A binder for this site on a phage integrase family protein from Acidilobus has to cover exposed nonpolar side chains while accommodating the polar and charged groups around them, which are costly to strip of water. All structures and binding outcomes described here are computed, and none is an experimental measurement.

Target sequence, possibly a single domain: MVRRGWDSGLDFEEAYRRMLGHMLSSRSPYDVVLLVQLRNGSRVGEAVEATVRFCEAGQDQVLVRVEKHRDGDQRLMVLPEELRSGEGRQLLSEACAALSALRNPKAAVKVYCRRAYGFNTHGLRYAFVSYLLKKGVSPSIVAKVVGHRSLDHILHYTEVRLAEEVLAGLRGP

Starting minibinder, 65 residues: SMTEAEKEALREKLKKALIEEAIPKLLALGPNASTEEKIDLIIEYLRQEPEIDEEVDGIPTTDEQ

Folding the sequences together gives this model.
Amino acid sequence: MVRRGWDSGLDFEEAYRRMLGHMLSSRSPYDVVLLVQLRNGSRVGEAVEATVRFCEAGQDQVLVRVEKHRDGDQRLMVLPEELRSGEGRQLLSEACAALSALRNPKAAVKVYCRRAYGFNTHGLRYAFVSYLLKKGVSPSIVAKVVGHRSLDHILHYTEVRLAEEVLAGLRGP
Amino acid sequence: SMTEAEKEALREKLKKALIEEAIPKLLALGPNASTEEKIDLIIEYLRQEPEIDEEVDGIPTTDEQ
């Protein structure tokens, strides 16, 4: 085990504590989006959309469009608990207003992430996925949670083929 | 630079190639592979796929209406 891609960048629990603390200090709308992204293992555009929808709908769970896939695909997004009431809800409201005023909020969040934390936003998605897998959530379920249809397809196909081999008794030394 | 349609076609081509590489690796692990072995391959795939999206998104777009 010389290199494990999922452990080289971010640990989910450590990242969550770090980013939550940074958000509360900075009060930056971009930290709000990044916490939403980490909590859901989403792409950054999904987190931007979800942040606005949480605020506009006043709900702690919303559906957003899955980025970079066919139109109409949606996934569930869950508001981090720290943003559901009190000061956190106010931060959410401020972030929604700030993001709505930007021409390209997704790009702004990406730039901020590199400057504030030194990593690419997709590292948050890896941290979340790795966390669920380490907790024993099946890979197929994880793929569905994060709305990753290509991975879901790959896992489904390979599981069917392996199940057929088990049934047929073709697996030999 | 590329049109948006050309960028979408390139994205699909690159992702298809990545899928074609990932499937035989997962099958080769067999039904008794350790949890760690499965996770390593899944994470390897997950790291590569978004890089394709970022690389294609970085190509200047020339969409004409």

Binder helix 1 lays Ile19, Ile23, Leu26 and Leu27 along the target's Ile154 to Leu162 stretch, while helix 2 covers a surface that includes target Tyr126, Val129, His148 and Leu151. Each variant is compared with its parent, the best design up to that point.

## Variant 1: Glu49Trp

Glu49, in binder helix 2, hydrogen-bonds to target His148. With tryptophan here, computed binding goes down, and no reliable pose emerges. The large ring may fit poorly in this polar spot.

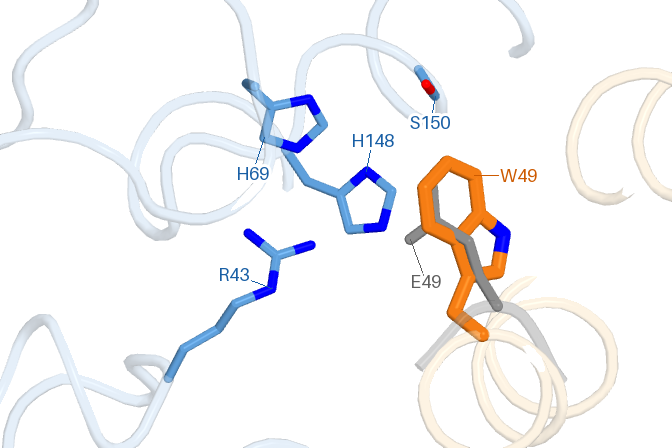
Glu49Trp overlaid on the parent's pose, with the old side chain gray, the new one orange, and target Arg43, His69, His148 and Ser150 blue. These views use one predicted model apiece and draw its polar contacts as dashes; only those that persist from model to model count as bonds in the text.

## Variant 2: Glu49Tyr

Tyrosine replaces the same partner of target His148 and is predicted to impair binding. The binder's placement is uncertain, but aromatic bulk may again be responsible.

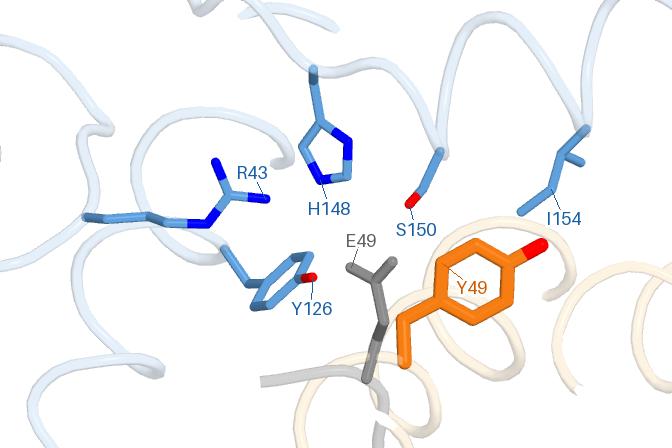
Glu49Tyr near target Arg43, Tyr126 and His148.

## Variant 3: Glu36Leu

Binder Glu36, early in helix 2, only grazes target Met1. With leucine, the modelled interface deteriorates and lacks a dependable pose. So faint an original contact does not explain the loss.

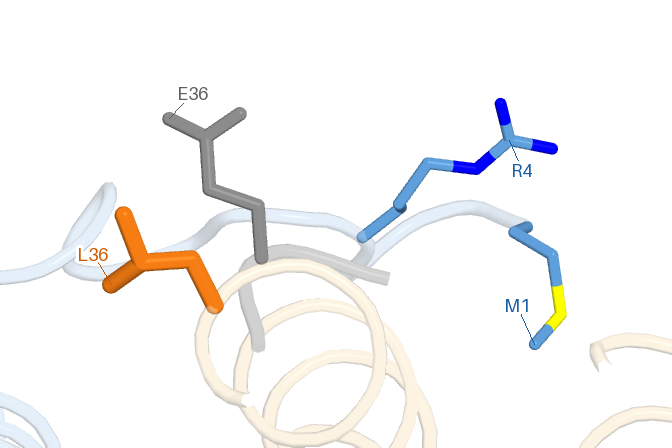
Glu36Leu beside target Met1 and Arg4.

## Variant 4: Arg47Val

On binder helix 2, Arg47 hydrogen-bonds to the backbone of target Gly5 and rests against target Tyr126. Valine leaves computed binding about level, and the change is not kept. The arginine's contacts may be dispensable, although the variant's pose is unresolved.

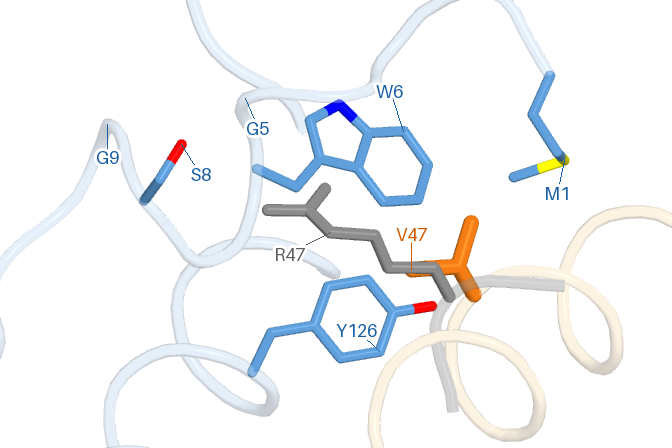
Arg47Val with target Gly5, Trp6 and Tyr126.

## Variant 5: Ile39Val

This change trims one carbon from binder Ile39, which touches target Trp6 and Leu133 from helix 2. Predicted binding is essentially unchanged, so the parent stays. Valine's similar chemistry may suffice, but no trustworthy pose confirms it.

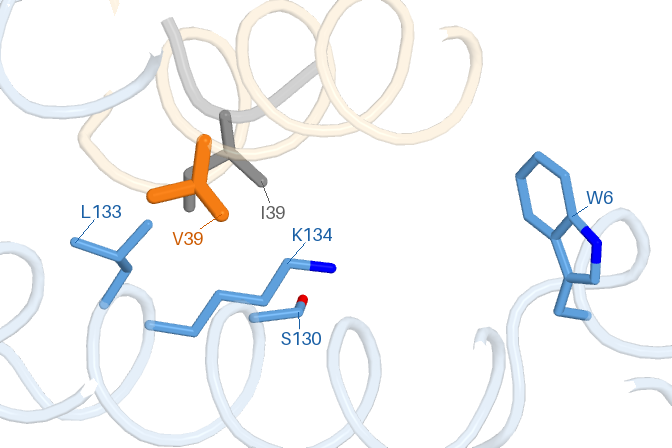
Ile39Val near target Trp6, Leu133 and Lys134.

## Variant 6: Leu27Asp

Aspartate replaces binder Leu27, a helix 1 residue lying against target Thr158 and Leu162. Computed binding holds roughly steady, and leucine is retained. With the pose uncertain, this tolerance of a charge goes unexplained.

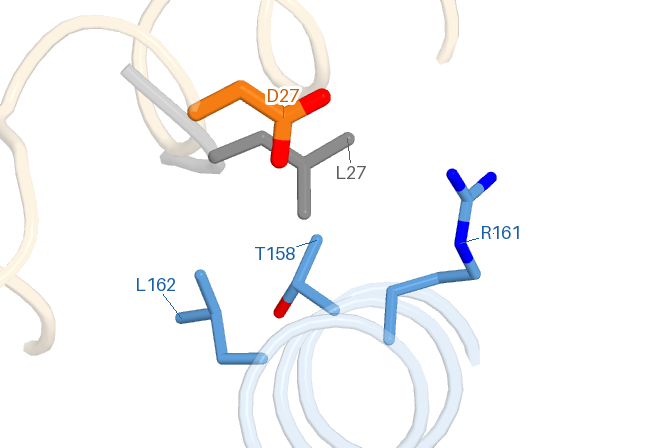
Leu27Asp overlaid on the parent's pose, with target Thr158, Arg161 and Leu162.

## Variant 7: Ile43Tyr

Binder Ile43, in helix 2, contacts target Trp6. Tyrosine is predicted to impair binding. No clear pose results, perhaps because the longer ring crowds the interface.

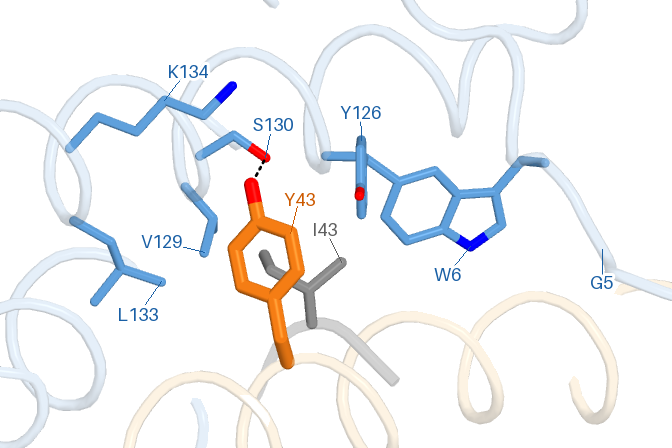
Ile43Tyr among target Trp6, Tyr126, Val129 and Leu133.

## Variant 8: Glu36Ile

Isoleucine takes the place of binder Glu36, which brushes target Met1. Computed binding goes down, with no settled pose. Since leucine behaves likewise, this largely noncontacting position may prefer a polar side chain.

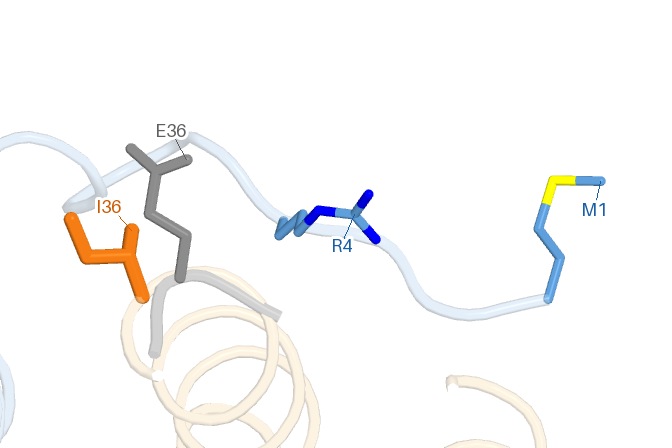
Glu36Ile beside target Met1 and Arg4.

## Variant 9: Leu46Tyr

Leu46 of binder helix 2 nestles among target Tyr126, Val129, His148 and Leu151. The modelled interface deteriorates when it becomes tyrosine. New contacts cannot be assigned, but the space may be too tight for the ring.

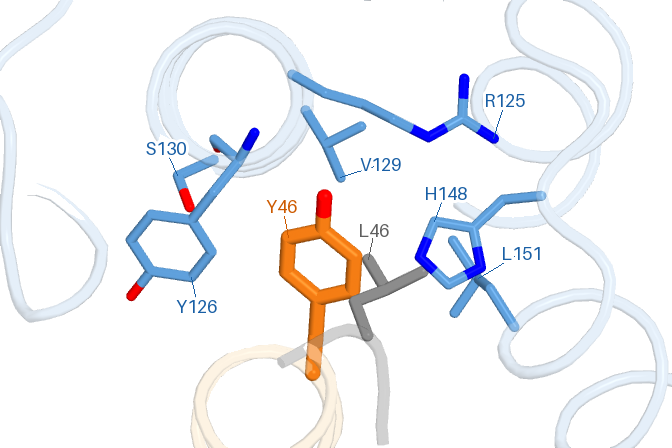
Leu46Tyr among target Tyr126, Val129, His148 and Leu151.

## Variant 10: Leu46Pro

Proline replaces binder Leu46 within that same cluster of target residues. Computed binding goes down and the pose is unreliable. Proline probably distorts the helix as well as removing leucine's packing.

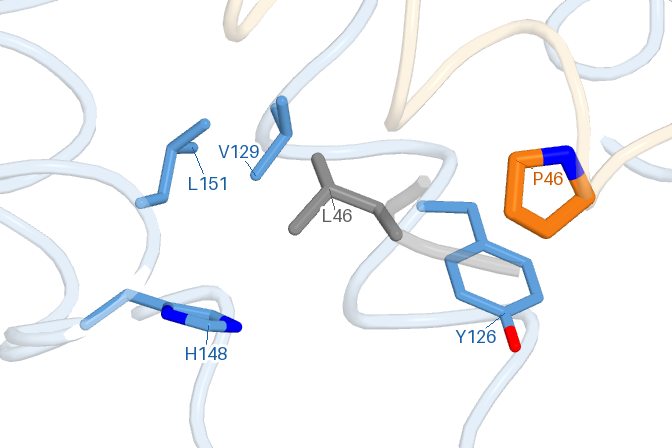
Leu46Pro overlaid on the parent's pose, with target Tyr126, Val129, His148 and Leu151.

## Variant 11: Glu49Val

Valine removes the binder carboxylate that hydrogen-bonds to target His148. Predicted binding is much the same, and the parent stands. The binder adopts a different pose, in which Val49 only skims target Tyr126 and Ile154. This rearrangement may offset the lost bond in a way the aromatic replacements do not.

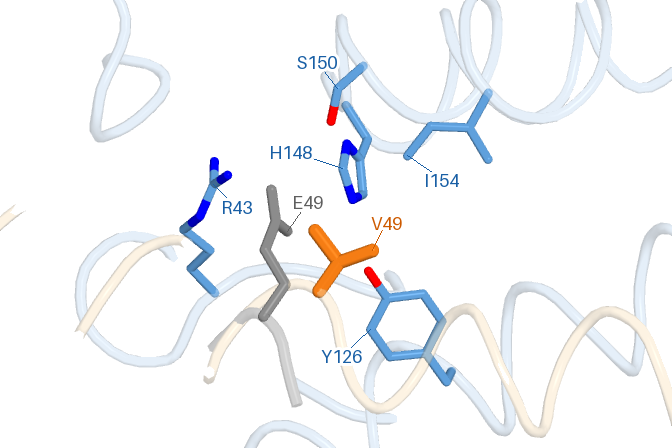
Glu49Val near target Tyr126, His148 and Ile154.

## Variant 12: Arg47Thr

Binder Arg47, which contacts target Gly5 and Tyr126, becomes threonine. The change is predicted to impair binding and yields no convincing pose. Similarly sized valine is tolerated, so threonine's hydroxyl may matter more than the loss of arginine.

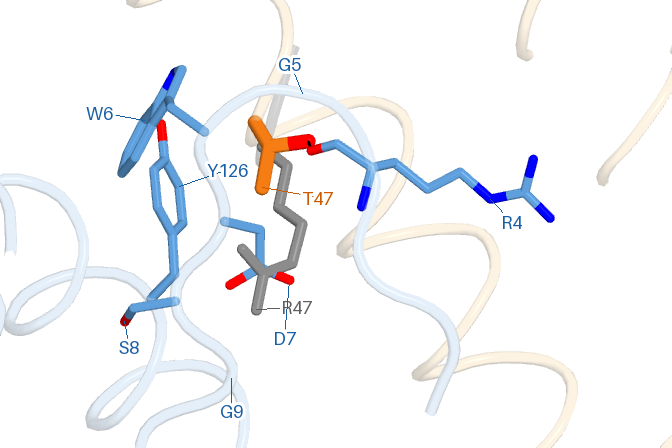
Arg47Thr with target Gly5, Asp7 and Tyr126.

## Variant 13: Arg11Gln

Arg11, in binder helix 1, has no persistent target contact. Glutamine makes little difference to computed binding and is not carried forward. It also finds no steady partner, which may explain the result, although the pose shifts and binder Glu49 now presses against target His148.

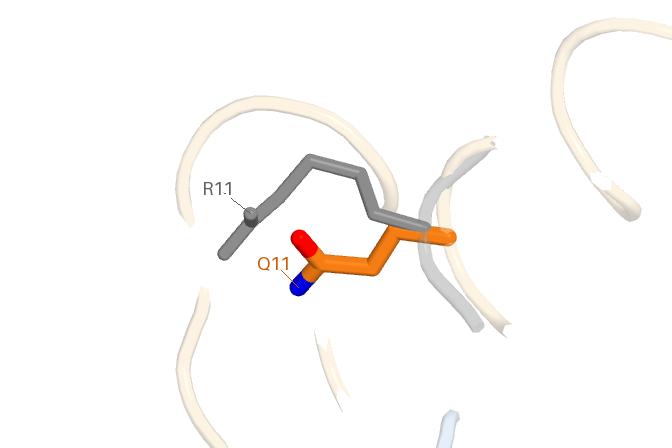
Arg11Gln with the parent overlaid on the new pose and no target residue near enough to draw.

## Variant 14: Leu46Gly

Glycine deletes the binder side chain that meets target Tyr126, Val129, His148 and Leu151. The modelled interface deteriorates, leaving the pose undefined. An empty space and a more flexible helix are plausible causes.

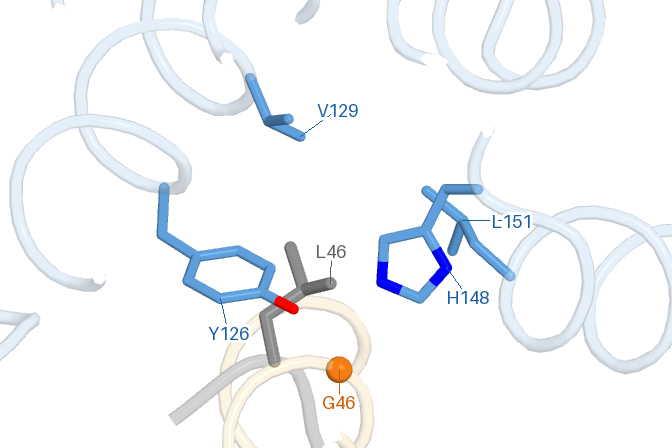
Leu46Gly with target Tyr126, Val129, His148 and Leu151.

## Variant 15: Leu46His

Histidine puts a polar ring where binder Leu46 meets those same target residues. Computed binding goes down, with no secure placement. Together with tyrosine, proline and glycine, this suggests a need for a medium-sized aliphatic residue that suits a helix.

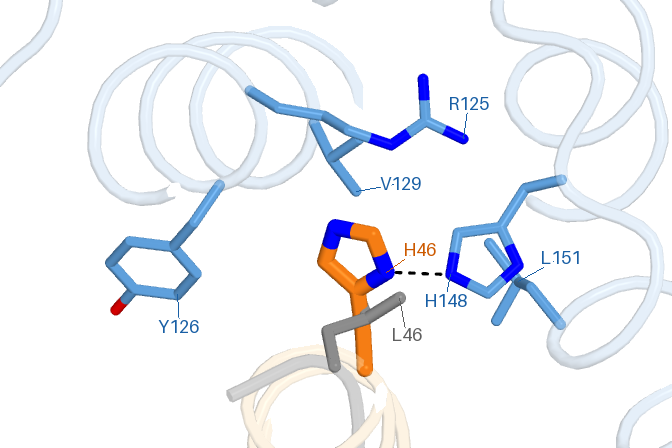
Leu46His among target Arg125, Tyr126, Val129 and His148.

## Variant 16: Tyr45Gly

Binder Tyr45, in helix 2, lies across target His148, Leu151 and Ile154. Reducing it to glycine is predicted to impair binding. The pose is doubtful, and lost ring packing or a looser helix could be responsible.

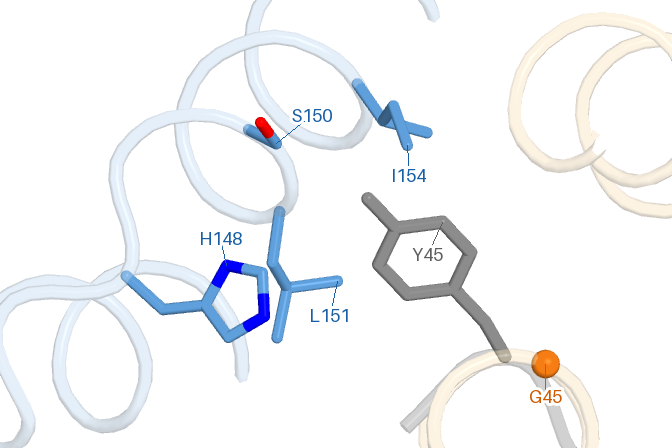
Tyr45Gly overlaid on the parent's pose, with target His148, Leu151 and Ile154.

## Variant 17: Glu49Pro

Binder Glu49, the hydrogen-bond partner of target His148, becomes proline. The modelled interface deteriorates and has no well-defined pose. Because valine is tolerated, helix disruption is a likelier cause than the missing bond alone.

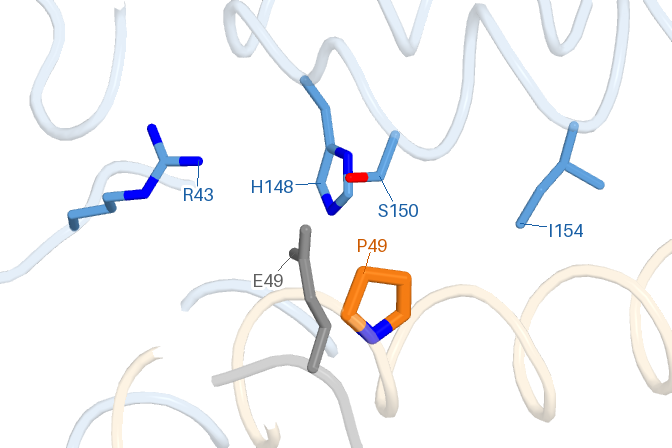
Glu49Pro near target Arg43, His148 and Ser150.

## Variant 18: Lys15His

Histidine replaces Lys15, a residue of binder helix 1 with no lasting target contact. Computed binding goes up sharply, and this variant becomes the parent.

His15 has no steady partner either. Elsewhere, binder Ile39 gains contact with target Lys134 and binder Ile43 with target Tyr126, while binder Leu46 loses touch with target Leu151. These shifts do not clearly explain so large a gain. One possibility is that removing a positive charge eases the approach to basic target residues such as Lys68.

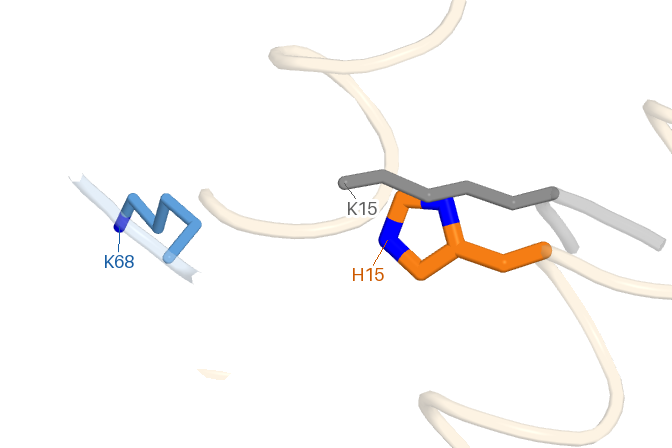
Lys15His with target Lys68.

## Variant 19: Pro50Asp

In the parent carrying His15, Pro50 of binder helix 2 rests on target His122. Changing it to aspartate is predicted to improve binding greatly, and the change is kept.

Asp50 retains that contact, forms salt bridges with target Arg43 and Arg125, and hydrogen-bonds to target Tyr126. Binder Glu12 also gains a salt bridge with target Arg70, and binder Glu54 a hydrogen bond to target His122. The carboxylate probably suits the neighboring arginines, and removing proline may also regularize the helix, though this variant cannot separate the two effects. The gains apparently outweigh binder Leu46 losing contact with target His148 and binder Arg11 approaching the like charge of target Lys68.

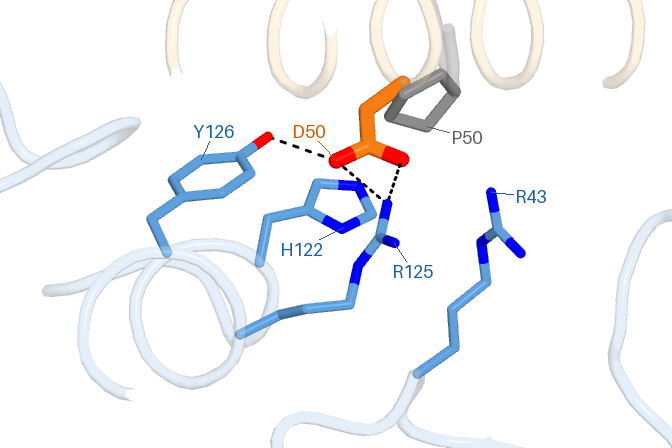
Pro50Asp with target Arg43, His122, Arg125 and Tyr126.

## Final design

The best design combines Lys15His and Pro50Asp. Its computed binding is far above that of the starting design, and its interface is modelled with confidence.

Final sequence: SMTEAEKEALREKLHKALIEEAIPKLLALGPNASTEEKIDLIIEYLRQEDEIDEEVDGIPTTDEQ

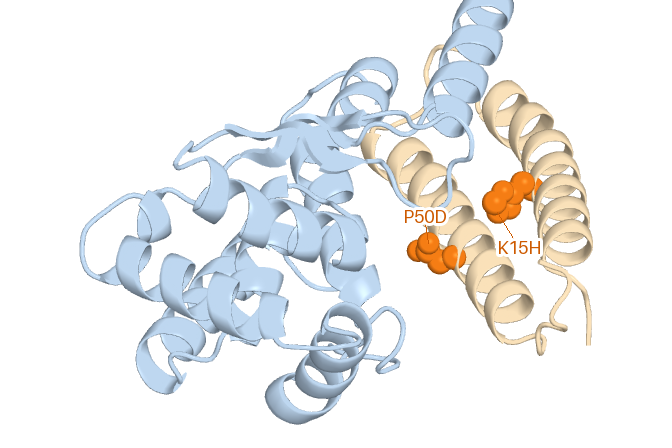
The final complex, with the target pale blue, the binder pale orange, and the Lys15His and Pro50Asp side chains as orange spheres.

## What this target wants from a binder

The predictions favor a nonpolar face bordered by acidic residues. Binder Ile19, Ile23, Leu26 and Leu27 follow the target helix from Ile154 to Leu162, while binder Ile39, Ile42, Ile43, Tyr45 and Leu46 cover the patch around target Tyr126, Val129, Leu133 and Leu151. Leucine is preferred to every alternative tried at binder position 46, tyrosine to glycine at 45, and isoleucine to tyrosine at 43. Positions 27 and 39 each tolerate the one change tried, though with uncertain poses.

Beside this face, the predictions favor aspartate at binder position 50, pairing with target Arg43 and Arg125, and histidine over lysine at binder position 15. Binder Glu12, Glu49, Asp53 and Asp57 add salt bridges to the target's Arg43, Lys68 and Arg70 as a group, although their separate contributions to the final design are untested.

In the binder, the modelled results argue against aromatic rings at 43, 46 and 49, glycine at 45 and 46, proline at 46, 49 and 50, large aliphatic residues at 36, and threonine at 47.